# A helical minibinder against a MarR family regulator

The starting design was a 63-residue minibinder whose first and third helices lay against a largely helical surface of its target, a MarR family winged helix-turn-helix transcriptional regulator from Micrococcaceae.

Target sequence: MDLGRSAVIGRIHRISRIVQLRSDRILERSGLGRGEFDVLGVLMRTGRAMAPTEIALALSASPAGTTKRVQKLLAAGFLIRKPHQTDKRSALLETTNHARDKFPALLEAITTMEIEVLKALGPESLDVLDDALGRLLSGLESPAT

Starting design: MRRSKDMSDEELLRLFRRFLRFFFSKNDKPEADELYEELYSVAEENNSAVARAILYKLREFRR

All structures and binding effects described here were computed, not measured.

On binder helix 1, Phe16 rested on target Thr111, Leu20 on Leu107 and Glu108, and Phe24 on Met44, Phe103 and Leu107. On helix 3, Val50 and Ala53 met target Ile115, while Tyr56 lay across Leu126, Asp127 and Asp130. Salt bridges joined binder Asp9, Arg17 and Lys57 to target Lys119, Glu108 and Glu114, respectively. Every mutation below was made in the binder, and each candidate was built on, and compared with, the best design so far.

## 1. F16E

The F16E variant's engagement with the target likely faded, and the model could not place it reliably. Phe16 had covered target Thr111. Glutamate probably suited this spot poorly, replacing a nonpolar ring with a negative charge near target Glu108.

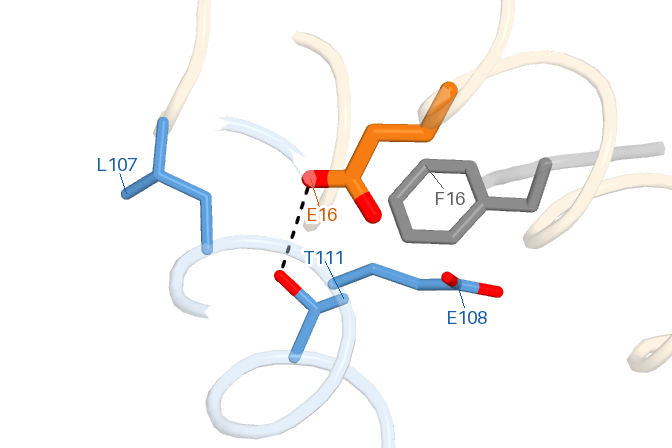
F16E near target Leu107, Glu108 and Thr111, with the old side chain gray, the new one orange and target residues blue. The close-ups each come from a single predicted structure, whose polar contacts are dashed; the discussion ignores those that don't recur across predictions.

## 2. I54R

The model said that I54R greatly weakened the interface, leaving no dependable binding arrangement. Ile54, on helix 3, had only grazed target Ile115, so lost contact explains little. It may instead have supported the binder's own hydrophobic core, where arginine would fit badly.

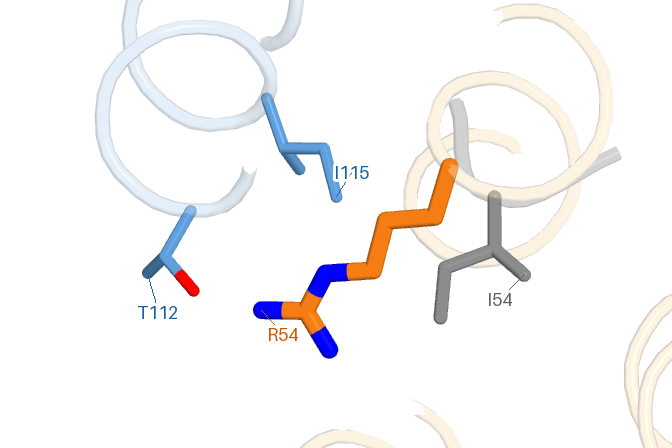
I54R, laid onto the earlier design's pose, near target Thr112 and Ile115.

## 3. Y56G

With Y56G, the complex was predicted to be about as stable as before. Tyr56 had lain against target Leu126, Asp127 and Asp130 and hydrogen-bonded to Asp127, whereas glycine made no lasting contact. These interactions evidently added little net benefit.

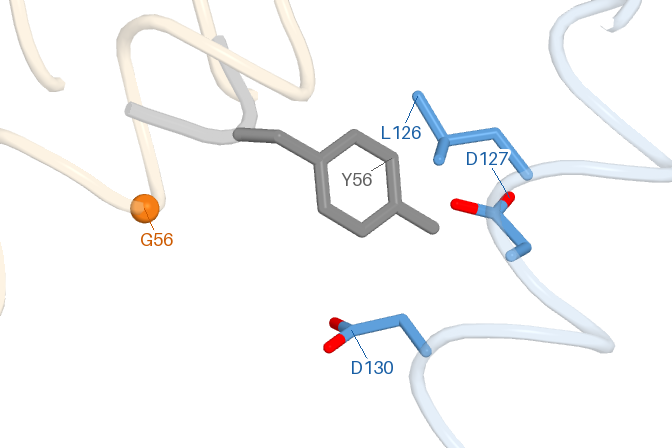
Y56G beside target Leu126, Asp127 and Asp130.

## 4. R17A, F24Y, A53D and I54E

The model estimated that R17A, F24Y, A53D and I54E together sharply diminished binding, and it found no convincing placement. Alanine could not preserve Arg17's salt bridge to target Glu108. Tyr24 brought a hydroxyl to a position facing nonpolar target residues, and both new acids replaced side chains near target Ile115. Any of these could have contributed.

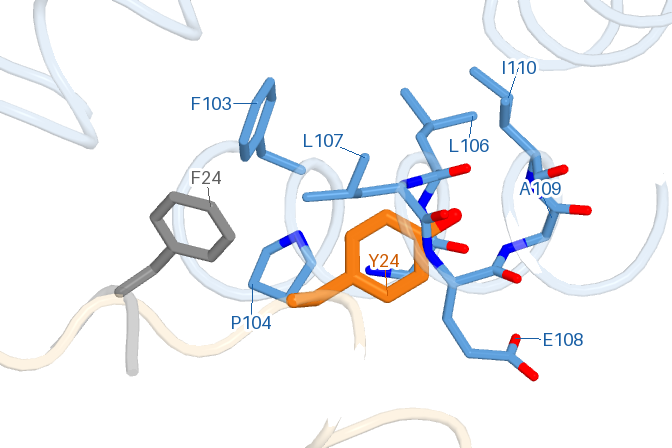
F24Y, laid onto the earlier design's pose, beside target Phe103 through Ile110.

## 5. Y56K

When Y56K was applied, predicted binding persisted essentially unchanged. Lysine gave up the tyrosine's contacts with target Leu126 and Asp127 but formed a salt bridge with Asp130. As with glycine, position 56 appeared tolerant.

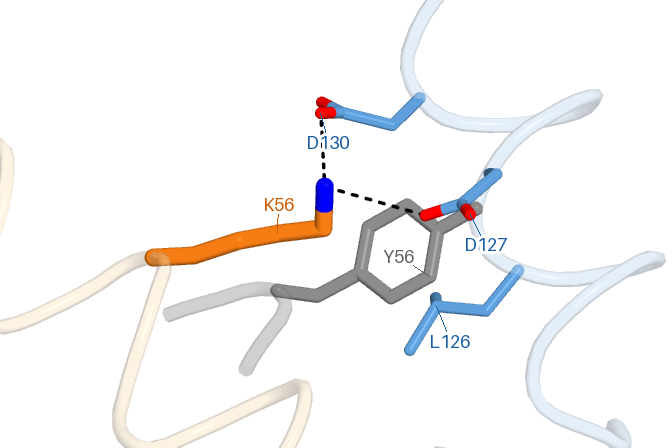
Y56K near target Leu126, Asp127 and Asp130.

## 6. F16Y, R17A, L20F and A49L

The candidate carrying F16Y, R17A, L20F and A49L likely engaged the target less well, and its position was uncertain. It altered the helix 1 residues facing target Leu107, Glu108 and Thr111, and enlarged Ala49, which had just reached Lys119. Crowding or the missing Arg17 salt bridge might have been responsible.

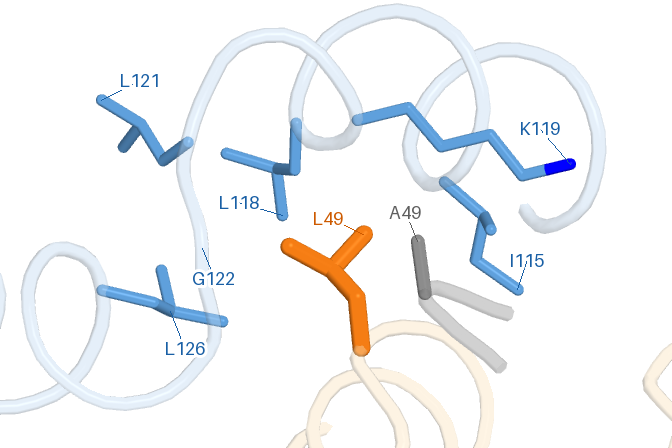
A49L near target Ile115, Leu118, Lys119 and Leu126.

## 7. L13F

According to the model, L13F left the strength of the interface about the same. Leu13, on helix 1, had brushed target Thr112 and Ile115. Phenylalanine pressed against both, and binder Ala53 now reached target Leu118, yet the extra contact brought no clear advantage.

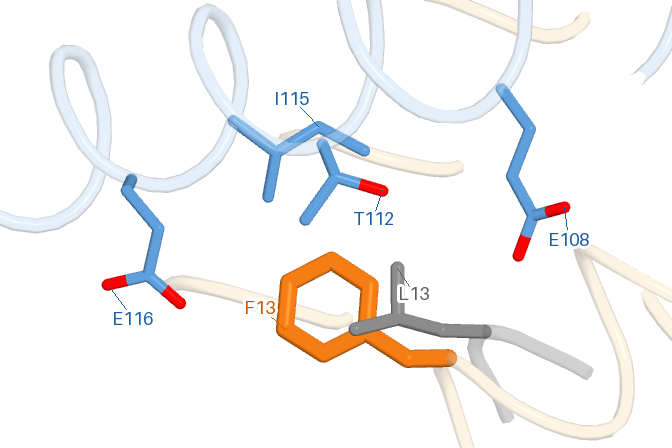
L13F near target Glu108, Thr112, Ile115 and Glu116.

## 8. Y40K, V50T and K57R

With Y40K, V50T and K57R, the complex was predicted to be more stable. Arg57 kept the lysine's salt bridge to target Glu114 and added a hydrogen bond to Thr111, as its branched guanidinium group can serve several partners. Thr50 stayed on target Ile115 but no longer packed against Lys119. Position 40, on helix 2, had no steady target contact before or after.

No mutation could be credited alone. All three were carried forward, and this candidate became the best design so far.

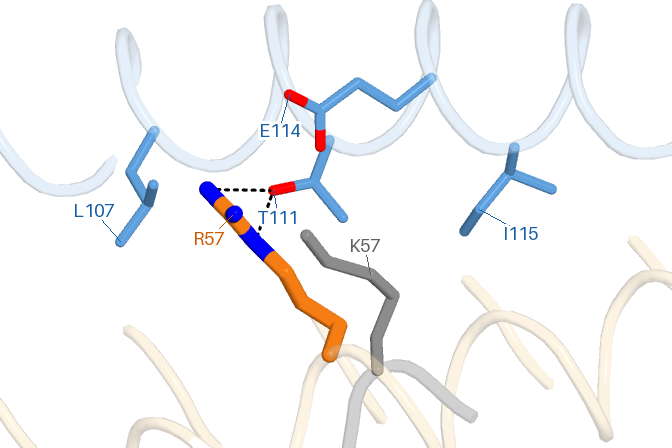
K57R near target Leu107, Thr111, Glu114 and Ile115.

## 9. L13K, F24Q, S48K and R59K

The model estimated that L13K, F24Q, S48K and R59K greatly reduced binding, with no reliable docking position. Phe24 had nestled among target Met44, Arg45, Phe103, Pro104 and Leu107, a pocket that polar glutamine would probably fill poorly. However, lysines also replaced Leu13 near target Ile115, loop residue Ser48 near Pro123, and Arg59, which had paired with Asp130, so the cause remained open.

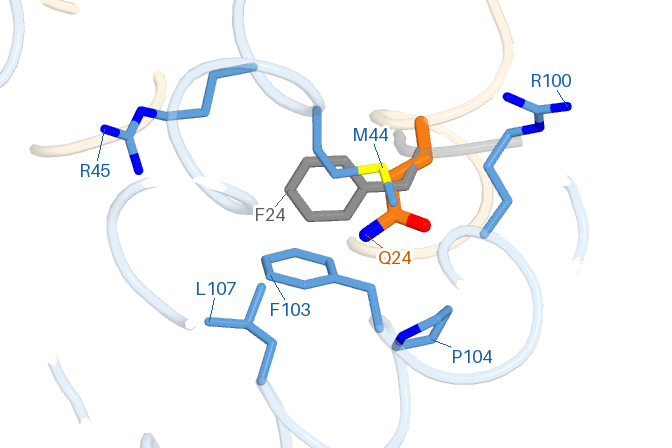
F24Q among target Met44, Arg45, Phe103, Pro104 and Leu107.

## 10. R57Y

Under R57Y, the binder's predicted hold on the target barely changed. Tyrosine lost the arginine's salt bridge to target Glu114 and hydrogen bond to Thr111. In exchange, it packed against Thr111, Glu114 and Ile115 and hydrogen-bonded to Glu114, apparently an even trade. Arg57 was retained.

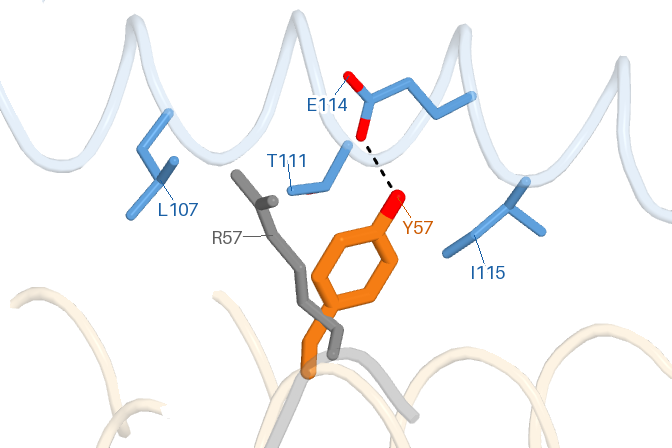
R57Y near target Leu107, Thr111, Glu114 and Ile115.

## 11. L13E, Y56R, R59E and E60A

The variant with L13E, Y56R, R59E and E60A likely lost much of its engagement, and the model could not settle on a complex. Glu59 reversed the charge that had paired with target Asp130, and Glu13 put an acid at a position beside nonpolar Ile115. These seemed likelier causes than changing the tolerant position 56 or Glu60, which had only skimmed target Arg45, but none was isolated.

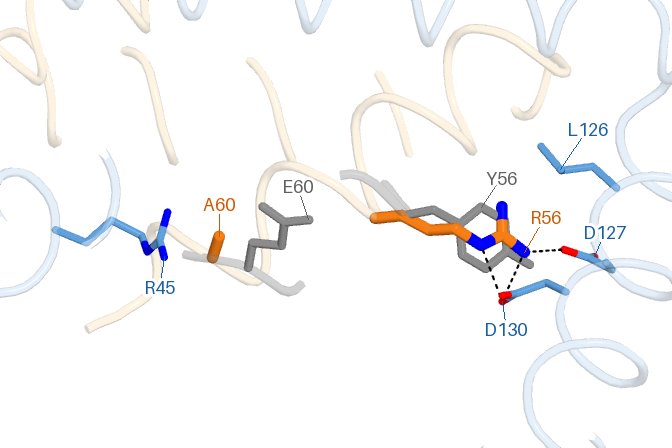
Y56R and E60A with target Arg45, Leu126, Asp127 and Asp130.

## 12. F24L, A49F and I54A

The model indicated that F24L, A49F and I54A severely weakened the interface, again without a trustworthy placement. Leucine offered less surface than Phe24 to the pocket around target Phe103. Phe49 added a bulky ring where alanine had lightly touched target Lys119, Pro123 and Leu126, and Ala54 may have left a cavity within the binder. Their effects could not be separated.

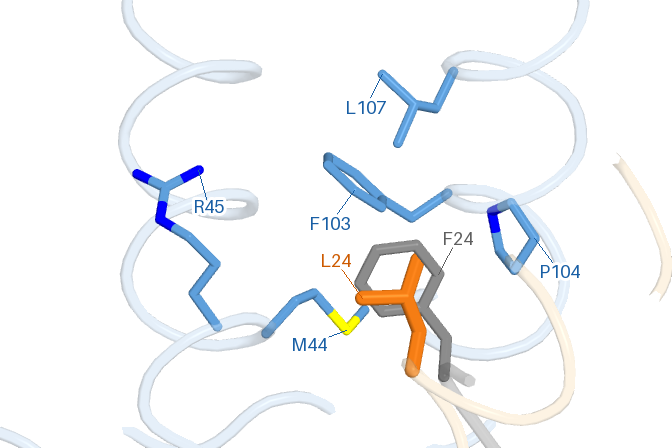
F24L among target Met44, Arg45, Phe103, Pro104 and Leu107.

## 13. D9E

With D9E, the complex was expected to be about as stable as before. The longer acid on helix 1 kept the salt bridge to target Lys119 but also approached the like-charged Glu116. Its extra reach offered no evident gain, and Asp9 stayed.

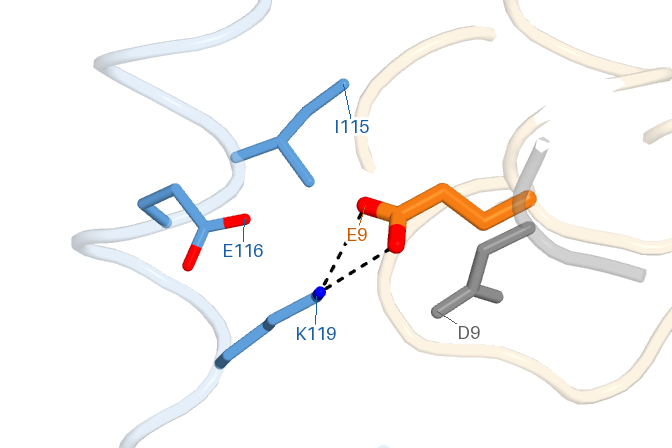
D9E near target Ile115, Glu116 and Lys119.

## 14. A53V

The model estimated that A53V greatly boosted binding. Alanine had packed only against target Ile115, whereas valine reached Leu118 as well, probably filling a small hydrophobic hollow. Elsewhere, binder Lys26 met target Arg100, and Tyr56 gained hydrogen bonds to the backbone of target Leu126 and Asp127, suggesting that the whole binder sat more snugly. This candidate became the best design so far.

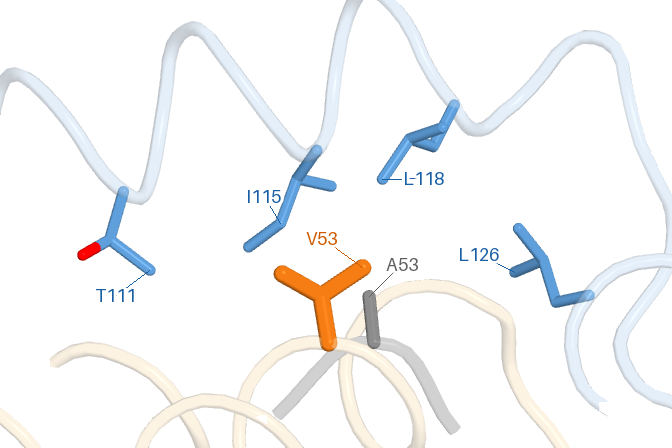
A53V near target Thr111, Ile115, Leu118 and Leu126.

## 15. V53I

When V53I was applied, predicted binding weakened. Isoleucine kept valine's contacts and extended to target Leu126. However, binder Phe16 lost its packing on target Glu108, Arg57 its packing on Leu107, and Tyr56 its hydrogen bond to the Leu126 backbone. The added carbon may have overfilled the hollow and nudged the binder aside. Valine was kept.

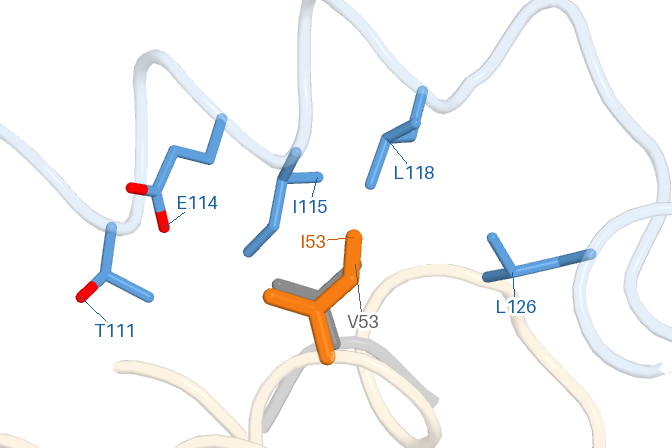
V53I near target Thr111, Glu114, Ile115, Leu118 and Leu126.

## 16. L13M, N47P, A49V and F61I

The candidate with L13M, N47P, A49V and F61I likely engaged the target more strongly. Ala49 had packed only on target Lys119, while Val49 spread across Leu118, Lys119, Pro123 and Leu126. Met13 turned a glancing contact with target Ile115 into firmer packing. Loop residue Pro47, like the asparagine before it, just touched target Pro123, and Ile61 met Leu107 more lightly than phenylalanine had.

Phe16 lost contact with target Glu108, Val53 with Leu118, and Tyr56 lost its hydrogen bond to the Leu126 backbone. The new nonpolar packing may have outweighed these losses, though no single mutation could be credited. All four were kept.

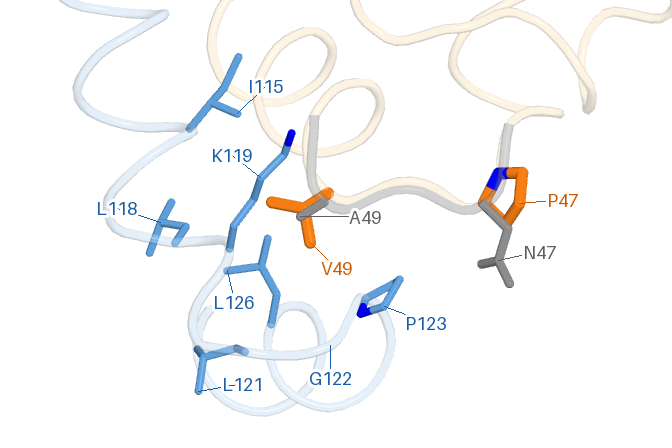
A49V and N47P near target Ile115, Leu118, Lys119, Pro123 and Leu126.

## The final design and what the target favors

Candidate 16 was the best overall, combining L13M, Y40K, N47P, A49V, V50T, A53V, K57R and F61I. Its interface was modelled with confidence, and its predicted binding was far better than the starting design's.

Final design: MRRSKDMSDEELMRLFRRFLRFFFSKNDKPEADELYEELKSVAEENPSVTARVILYRLREIRR

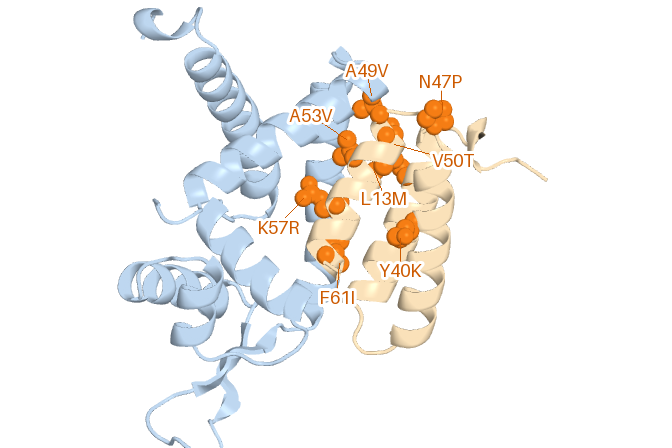
The final complex, with the target pale blue, the binder pale orange and side chains that differ from the start as orange spheres.

The predictions favored nonpolar packing in two regions. On binder helix 1, Phe16, Leu20 and Phe24 covered the target from Met44 and Phe103 to Thr111. On helix 3, small branched side chains suited the surface formed by target Ile115, Leu118 and Leu126. Valine at position 53 was the clearest preference, outperforming both alanine and isoleucine. Val49 and Met13 had support only as part of a group.

Around this packing, the favored design matched the target's charges, pairing binder Asp9 with Lys119, Arg17 with Glu108, Lys26 with Glu94, Arg52 with Asp127, Arg57 with Glu114 and Arg59 with Asp130. There was some latitude: position 9 accepted either acid, 13 phenylalanine, 57 tyrosine, and 56 glycine or lysine.

The predictions argued most directly against an acid at position 16, arginine at 54 and a side chain larger than valine at 53. Combined mutations also suggested, less firmly, keeping Phe24 and Arg17 and avoiding charge at 13, bulk at 49 and an acid at 59.